Interviewer: What is the target, and where is the site?

Designer: It is a Sorangium protein containing a co-chaperone DjlA N-terminal domain. The site is mostly helical and mixes nonpolar and charged side chains.

Interviewer: The target sequence is: MTDETQLSFPHLEISKLEAMVEIMFLAAYADGSVNEAERDELAGHVAAMSVGRIGADVVETLIAIIERSVREEGRRGRFAALRARLPDVRMREAAIELAVRLVAADGVIHESEHALLVEAAEALEVPIAFKGRVAPGSAR

The starting minibinder, 75 residues long, is: MSELERLYLRLLPLIERLRKGDEEAREELVDFHRAVWRDRKGDPAAQYLIQRAYEEMEKVYGPEIAERDFARIEQ

The predicted pose of the binder on its target:
């Protein structure tokens, strides 16, 4: 049985892998700041999709760089830069799907998480096709 | 700020200048690789930065020049 939910990119350029990580981060986390458990979860998904090419120490560094860039350019500016770095719409769609997988539990995402995914998808000019249940509110 | 973050912040502007054809950035990138190799060659995260730099050299100058410039340092 093929695991059709596995998205991995063993041959993708590192610069494009980094753009996908930034999309995942911005689409998954509201304020661009994450707690330790969220950082660990992100690192696991990034390691899987990059086939081990981006390890946890690198993820921590990328998060710091992303947070700096967001402070300097705003979320809208970062999405514009990311769209330019990933001109292939299929790669932007894959990054959004990875973000959905990051926040979803048993096919469920909270309304606040869904709103972030929609914002990211609209900024990146890609559809979001999450068919699972959207639960009201968020833990925050 | 971690040392890896500091190195990455030094690397990014070099990559931007390299993409614009700044030949001084090429020399600075080789110097960056030399310093990282000298001081942190056993660190997988630092090796990632070298790979990132190598990828950009290869895109701008082709694989022969990138390999030549980077392989010599590692011997």
């Amino acid at each position: 049985m093929t695991d059709e939910t596995q998205l991995s990119f063993p041959h993708l350029e590192i610069s494009k892998l980094e753009a996908m990580v930034e999309i995942m981060f911005l689409a998954a986390y509201a304020d661009g700041s994450v707690n330790e458990a969220e950082r660990d979860e992100l690192a696991g998904h990034v390691a899987a999709m990059s086939v081990g090419r981006i390890g946890a120490d690198v993820v921590e560094t990328l998060i710091a760089i992303i947070e700096r860039s967001v402070r300097e350019e705003g979320r809208r500016g970062r999405f514009a830069a990311l769209r330019a770095r990933l001109p292939d719409v299929r790669m932007r769609e894959a990054a959004i799907e990875l973000a959905v997988r990051l926040v979803a539990a048993d096919g469920v995402i909270h309304e606040s998480e869904h709103a972030l995914l929609v914002e990211a998808a609209e900024a990146l000019e890609v559809p979001i096709a999450f068919k699972g249940r959207v639960a009201p509110g968020s833990a925050r | 700020m971690s040392e890896l973050e500091r190195l990455y912040l030094r690397l990014l502007p070099l990559i931007e200048r390299l993409r614009k054809g700044d030949e001084e950035a090429r020399e600075e990138l080789v110097d960056f690789h030399r310093a990282v190799w000298r001081d942190r060659k056993g660190d997988p995260a630092a090796q990632y930065l070298i790979q990132r730099a190598y990828e950009e050299m290869e895109k701008v100058y082709g694989p022969e020049i990138a390999e030549r410039d980077f392989a010599r340092i590692e011997q």

What kind of evidence do we have?

Designer: All structures and binding outcomes here are computed, not measured.

Interviewer: The starting design is our template, meaning the best so far. Would Y8I help or hurt the interaction?

Designer: Hurt, badly, in the prediction. Y8, on the binder's first helix, hydrogen-bonds to target E18 and rests against E18, T61 and L62. With isoleucine, no reliable binding arrangement emerges, perhaps because a branched side chain cannot cover that surface as a ring does.

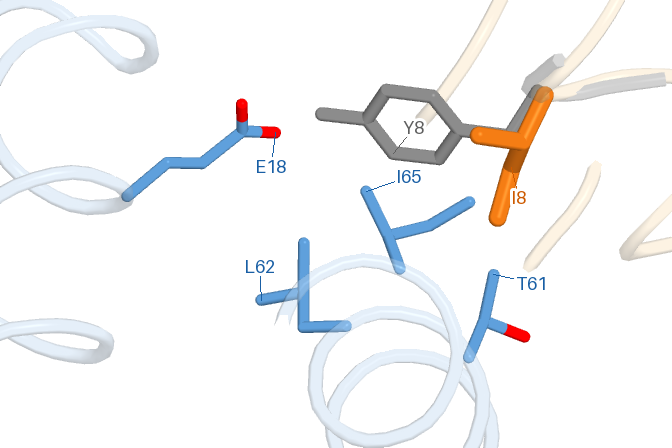
Y8I beside target E18, T61, L62 and I65, with the old side chain gray, the new one orange and target residues blue. These views use one predicted model apiece and draw its polar contacts as dashes; a bond that most other predictions lack is treated as absent in the text.

Interviewer: Would Y8F be a step backward?

Designer: No, the prediction is more like standing still. Phenylalanine loses the hydrogen bond but keeps the packing and adds target I65, suggesting that the ring matters more than the hydroxyl. The template keeps tyrosine.

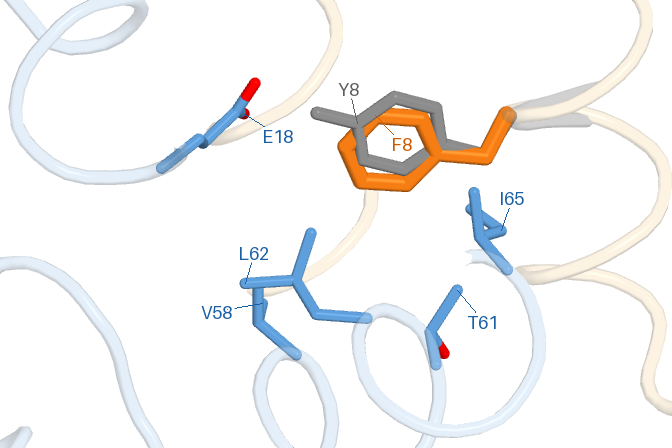
Y8F with target E18, V58, T61, L62 and I65.

Interviewer: If we swap in M1Q, S2M, E5L and R52H, does the binder hold on any differently?

Designer: Yes, it is predicted to lose much of its hold. Binder residues 1 and 2 contribute little contact, but E5 meets target A64, and R52, on the third helix, forms a salt bridge with target E18. The candidate cannot be placed confidently. Losing that bridge is one possible cause.

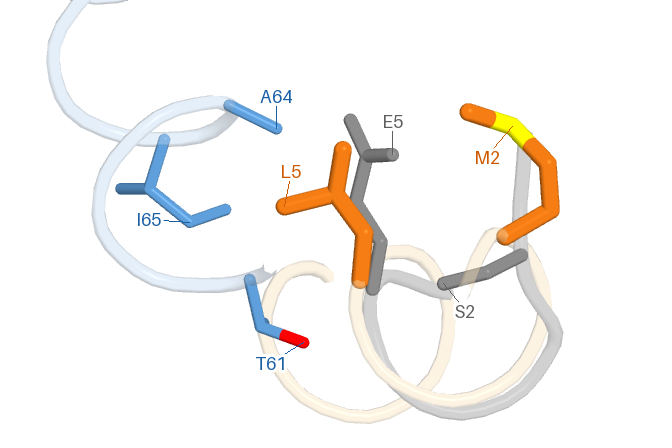
E5L and S2M laid onto the template's pose, with target T61, A64 and I65.

Interviewer: Predict the effect of L9D on complex formation.

Designer: It is predicted to be disfavoured. Binder L9 lies against target I65 and R68. Aspartate trades that packing for a salt bridge to R68, while binder E5 leaves target A64 and also pairs with R68. The new charge pairs apparently cannot repay the lost nonpolar contact.

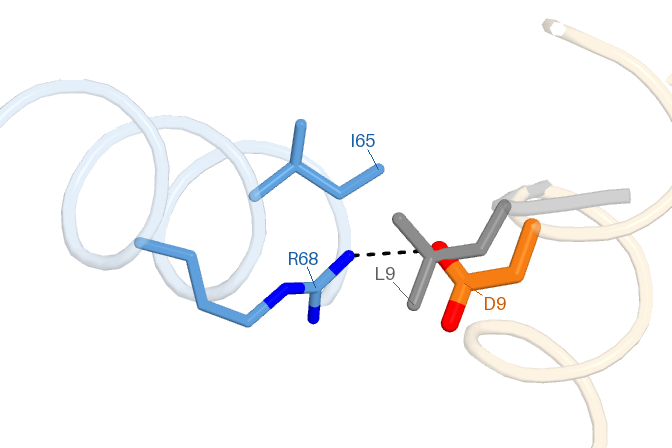
L9D with target I65 and R68.

Interviewer: Is the L12N candidate predicted to bind more strongly?

Designer: No, it appears far weaker. Either residue only grazes target I65, and binder Q51 even gains contact with target I14, so the contacts don't explain it. Leucine may support the first helix better than asparagine.

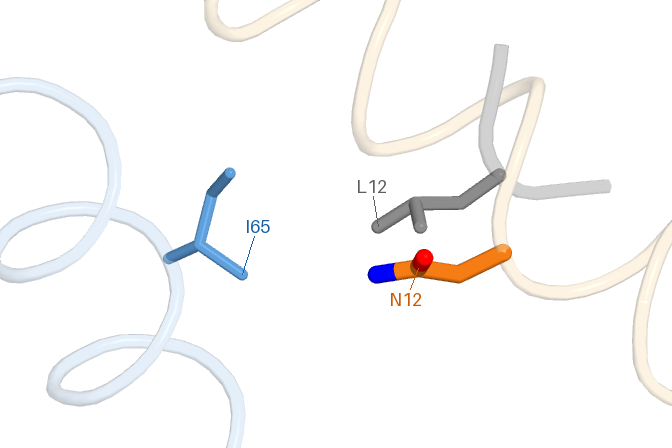
L12N with target I65.

Interviewer: Would S2T, A45V, Y48H and Q51L together help or hurt?

Designer: Help, by the prediction, and this becomes the template. On the third helix, V45 settles against target D57, V58 and T61, where alanine hardly reaches. H48 keeps the hydrogen bond to target E18 and contact with V58, exchanging packing against I14 and E18 for I54. T2 and L51 offer little contact, and binder L4 eases off target T61. Valine's fuller fit may contribute, but no replacement is isolated.

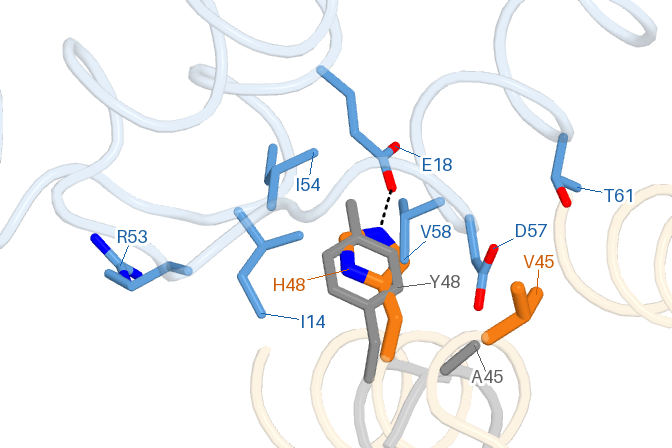
Y48H and A45V with target I14, E18, R53, I54, D57, V58 and T61.

Interviewer: Would R52Y with E55H be a step backward?

Designer: Yes, modelled binding worsens sharply. Besides its salt bridge, binder R52 leans on target I14 and S15, while binder E55 hydrogen-bonds to their backbone. The candidate has no dependable placement, possibly because rings cannot reproduce those polar links.

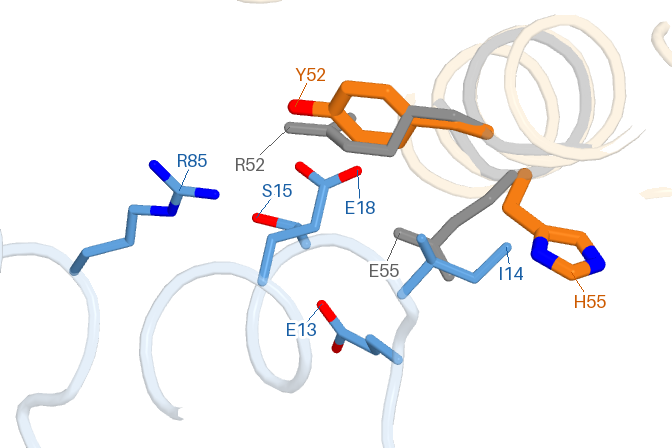
R52Y and E55H laid onto the template's pose, with target E13, I14, S15, E18 and R85.

Interviewer: With Y8W and R52I swapped in, does the hold change?

Designer: Yes, the binder is predicted to lose hold, and it sits differently. W8 still packs, against target E18, V58, L62 and I65, while I52 moves to target V58 and T61. Both positions lose their polar links to E18, which may explain the decline.

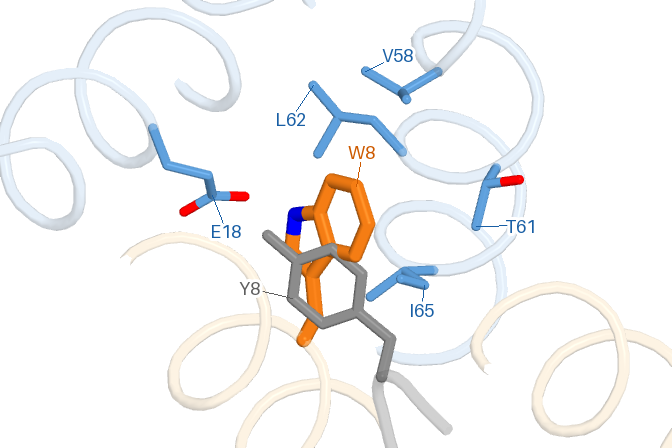
Y8W with target E18, V58, T61, L62 and I65.

Interviewer: What should V30I do to complex formation?

Designer: It is predicted to leave it about unchanged. Neither residue at this second-helix position steadily touches the target. Binder K59 loses its packing against target E13, apparently at little cost. The template keeps valine.

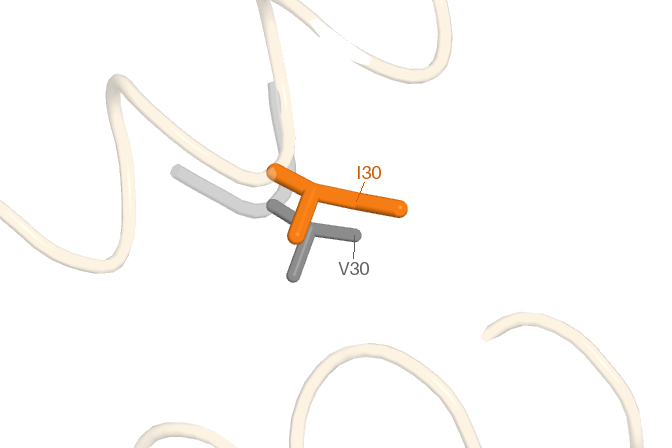
V30I, with no target residue close enough to draw.

Interviewer: Is a candidate with E5Q, Y8R, L12K and E56Y predicted to bind more strongly?

Designer: No, much more weakly, with no trustworthy placement. Binder E5 normally meets target A64, while L12 and E56 only brush the target. Removing Y8's ring or L12 would fit the earlier losses, but the blame cannot be divided.

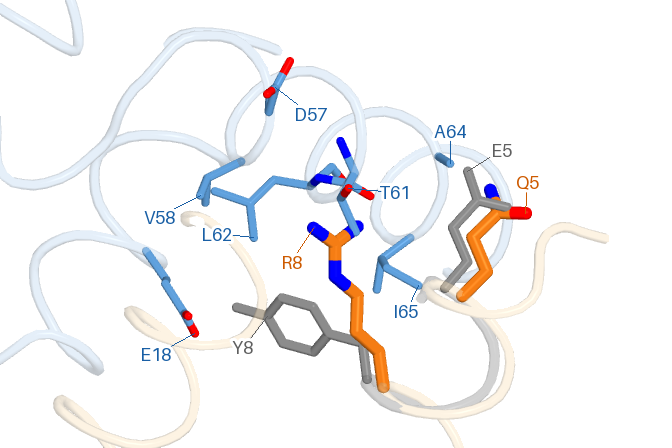
Y8R and E5Q laid onto the template's pose, with target E18, D57, V58, T61, L62, A64 and I65.

Interviewer: Would V45Q help or hurt?

Designer: Hurt, greatly, as modelled. Glutamine hydrogen-bonds to target D57 but gives up valine's contacts with V58 and T61, although binder L4 regains T61. This spot seems to prefer compact nonpolar packing to an extra hydrogen bond.

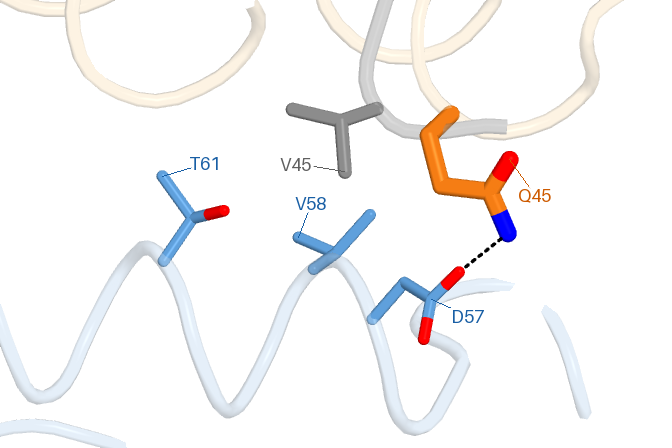
V45Q with target D57, V58 and T61.

Interviewer: Would L51P be a step backward?

Designer: Yes, a large one in predicted binding. Binder L51 only skims target I14, yet proline leaves the docking uncertain. Lacking a backbone amide hydrogen, it probably disrupts the helix carrying H48, R52 and E55.

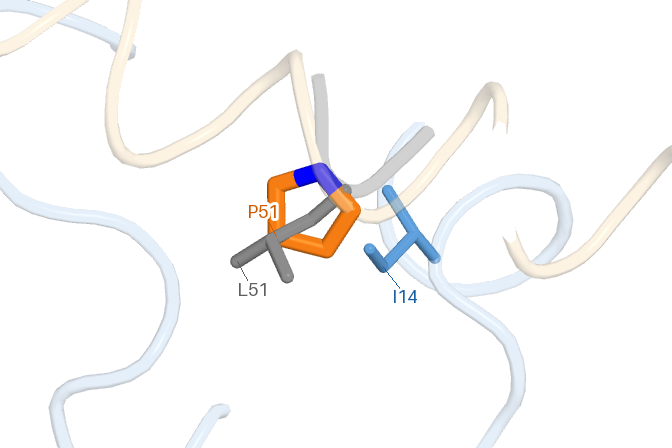
L51P laid onto the template's pose, with target I14.

Interviewer: If we swap in E5N and L9V, does the binder hold on differently?

Designer: Yes, its computed hold is far weaker. Binder E5 and L9 cover target A64, I65 and R68, and the candidate finds no convincing fit. Both replacements are shorter and less suited to helices, so reach or helix stability could suffer.

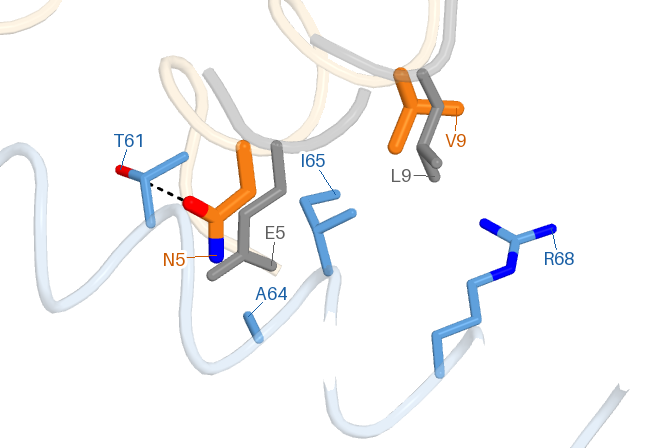
E5N and L9V with target T61, A64, I65 and R68.

Interviewer: Predict the outcome of Y8F with H48Y.

Designer: Complex formation is predicted to be disfavoured. F8 keeps target L62 and I65 but loses E18 and T61. Y48 still hydrogen-bonds to target E18, and touches I14 in place of I54. Y8F alone is about neutral in the starting design, so histidine may be the better residue at 48, though the backgrounds differ.

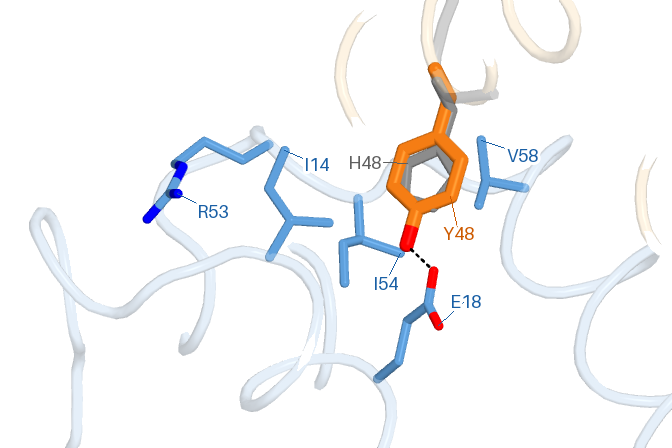
H48Y with target I14, E18, R53, I54 and V58.

Interviewer: Is the candidate with P13D and D43N predicted to bind more strongly?

Designer: Yes, it appears stronger and becomes the template. Neither position steadily contacts the target before or after, and binder K59 loses packing against target E13, so the contacts offer no explanation. Removing proline might steady the first helix, but the loop replacement at 43 could also matter.

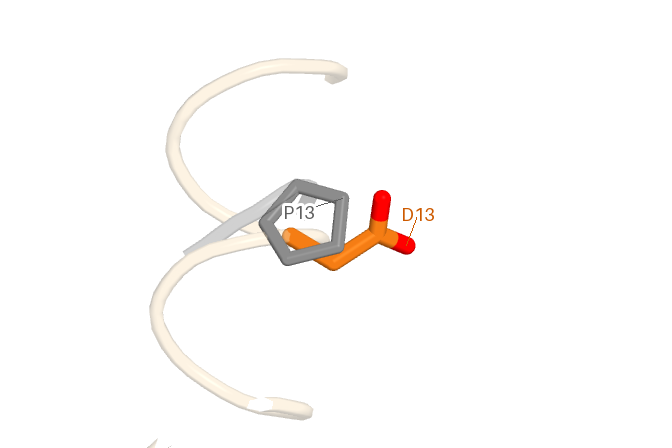
P13D, with no target residue close enough to draw.

Interviewer: Would Y8F, L51P, I65Q and E74R, all in the binder, help or hurt?

Designer: Hurt, severely, in the prediction, and the binder changes position. F8 packs broadly but has no hydrogen bond to target E18, and P51 loses leucine's faint contact with target I14. Binder positions 65 and 74 have no steady contact either way. Proline is the likeliest cause, since it is so damaging alone.

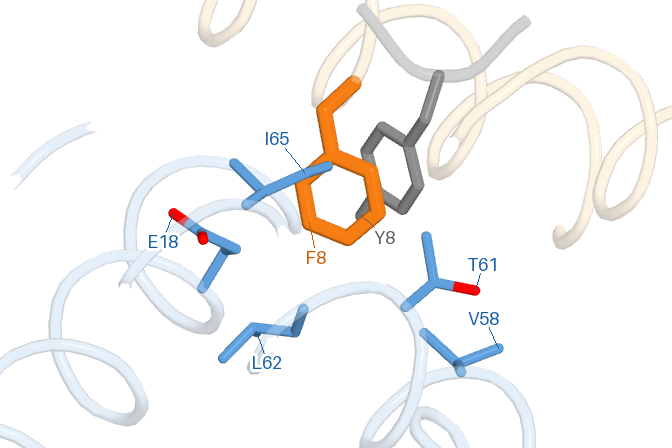
Y8F with target E18, V58, T61, L62 and I65.

Interviewer: Would L4G be a step backward?

Designer: No, a predicted step forward, and it joins the template. Either residue, early in the first helix, only grazes target T61. Elsewhere, binder P44 gains contact with target D57, while V45 loses target V58. Removing bulk may let the binder settle differently, though the contacts give no clear reason for the gain.

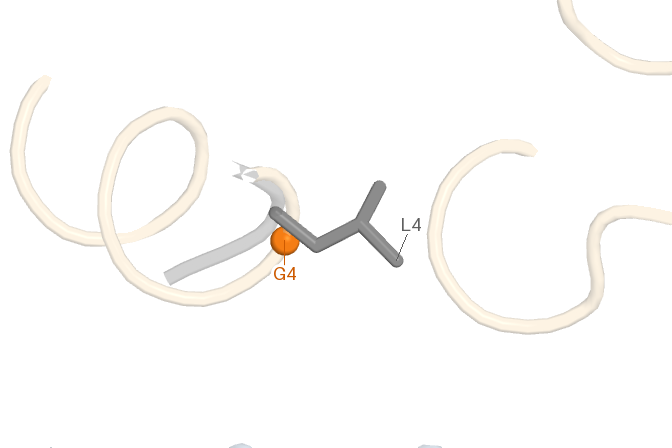
L4G, with no target residue close enough to draw.

Interviewer: Which design is best overall?

Designer: That last template, carrying S2T, L4G, P13D, D43N, A45V, Y48H and Q51L. It is predicted to bind far better than the starting design, with a confidently modelled interface.

Its sequence is: MTEGERLYLRLLDLIERLRKGDEEAREELVDFHRAVWRDRKGNPVAQHLILRAYEEMEKVYGPEIAERDFARIEQ

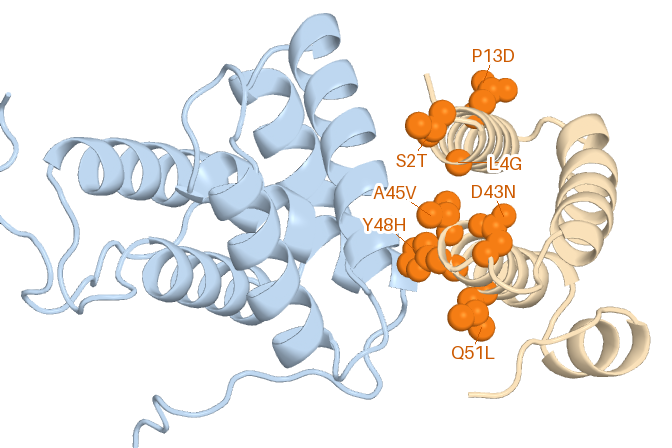
The whole final complex, with the target pale blue, the binder pale orange and side chains that differ from the start as orange spheres.

Interviewer: So what does this target want from a binder?

Designer: The predictions favour two helices combining nonpolar packing with polar links to target E18. On the binder's first helix, they favour a tyrosine or possibly phenylalanine ring at 8, leucine at 9 against target I65 and R68, and leucine retained at 12, with E5 meeting target A64. Glycine is preferred to leucine at 4.

On the third helix, they favour compact, nonpolar valine at 45, beside P44, and a hydrogen-bonding ring at 48. Binder R52 pairs with target E18, E55 bonds to the target backbone at I14 and S15, and K59 pairs with target E13, though none of these is tested alone.

They disfavour proline at 51, losing the ring at 8, and trading nonpolar packing at 9 or 45 for a new salt bridge or hydrogen bond.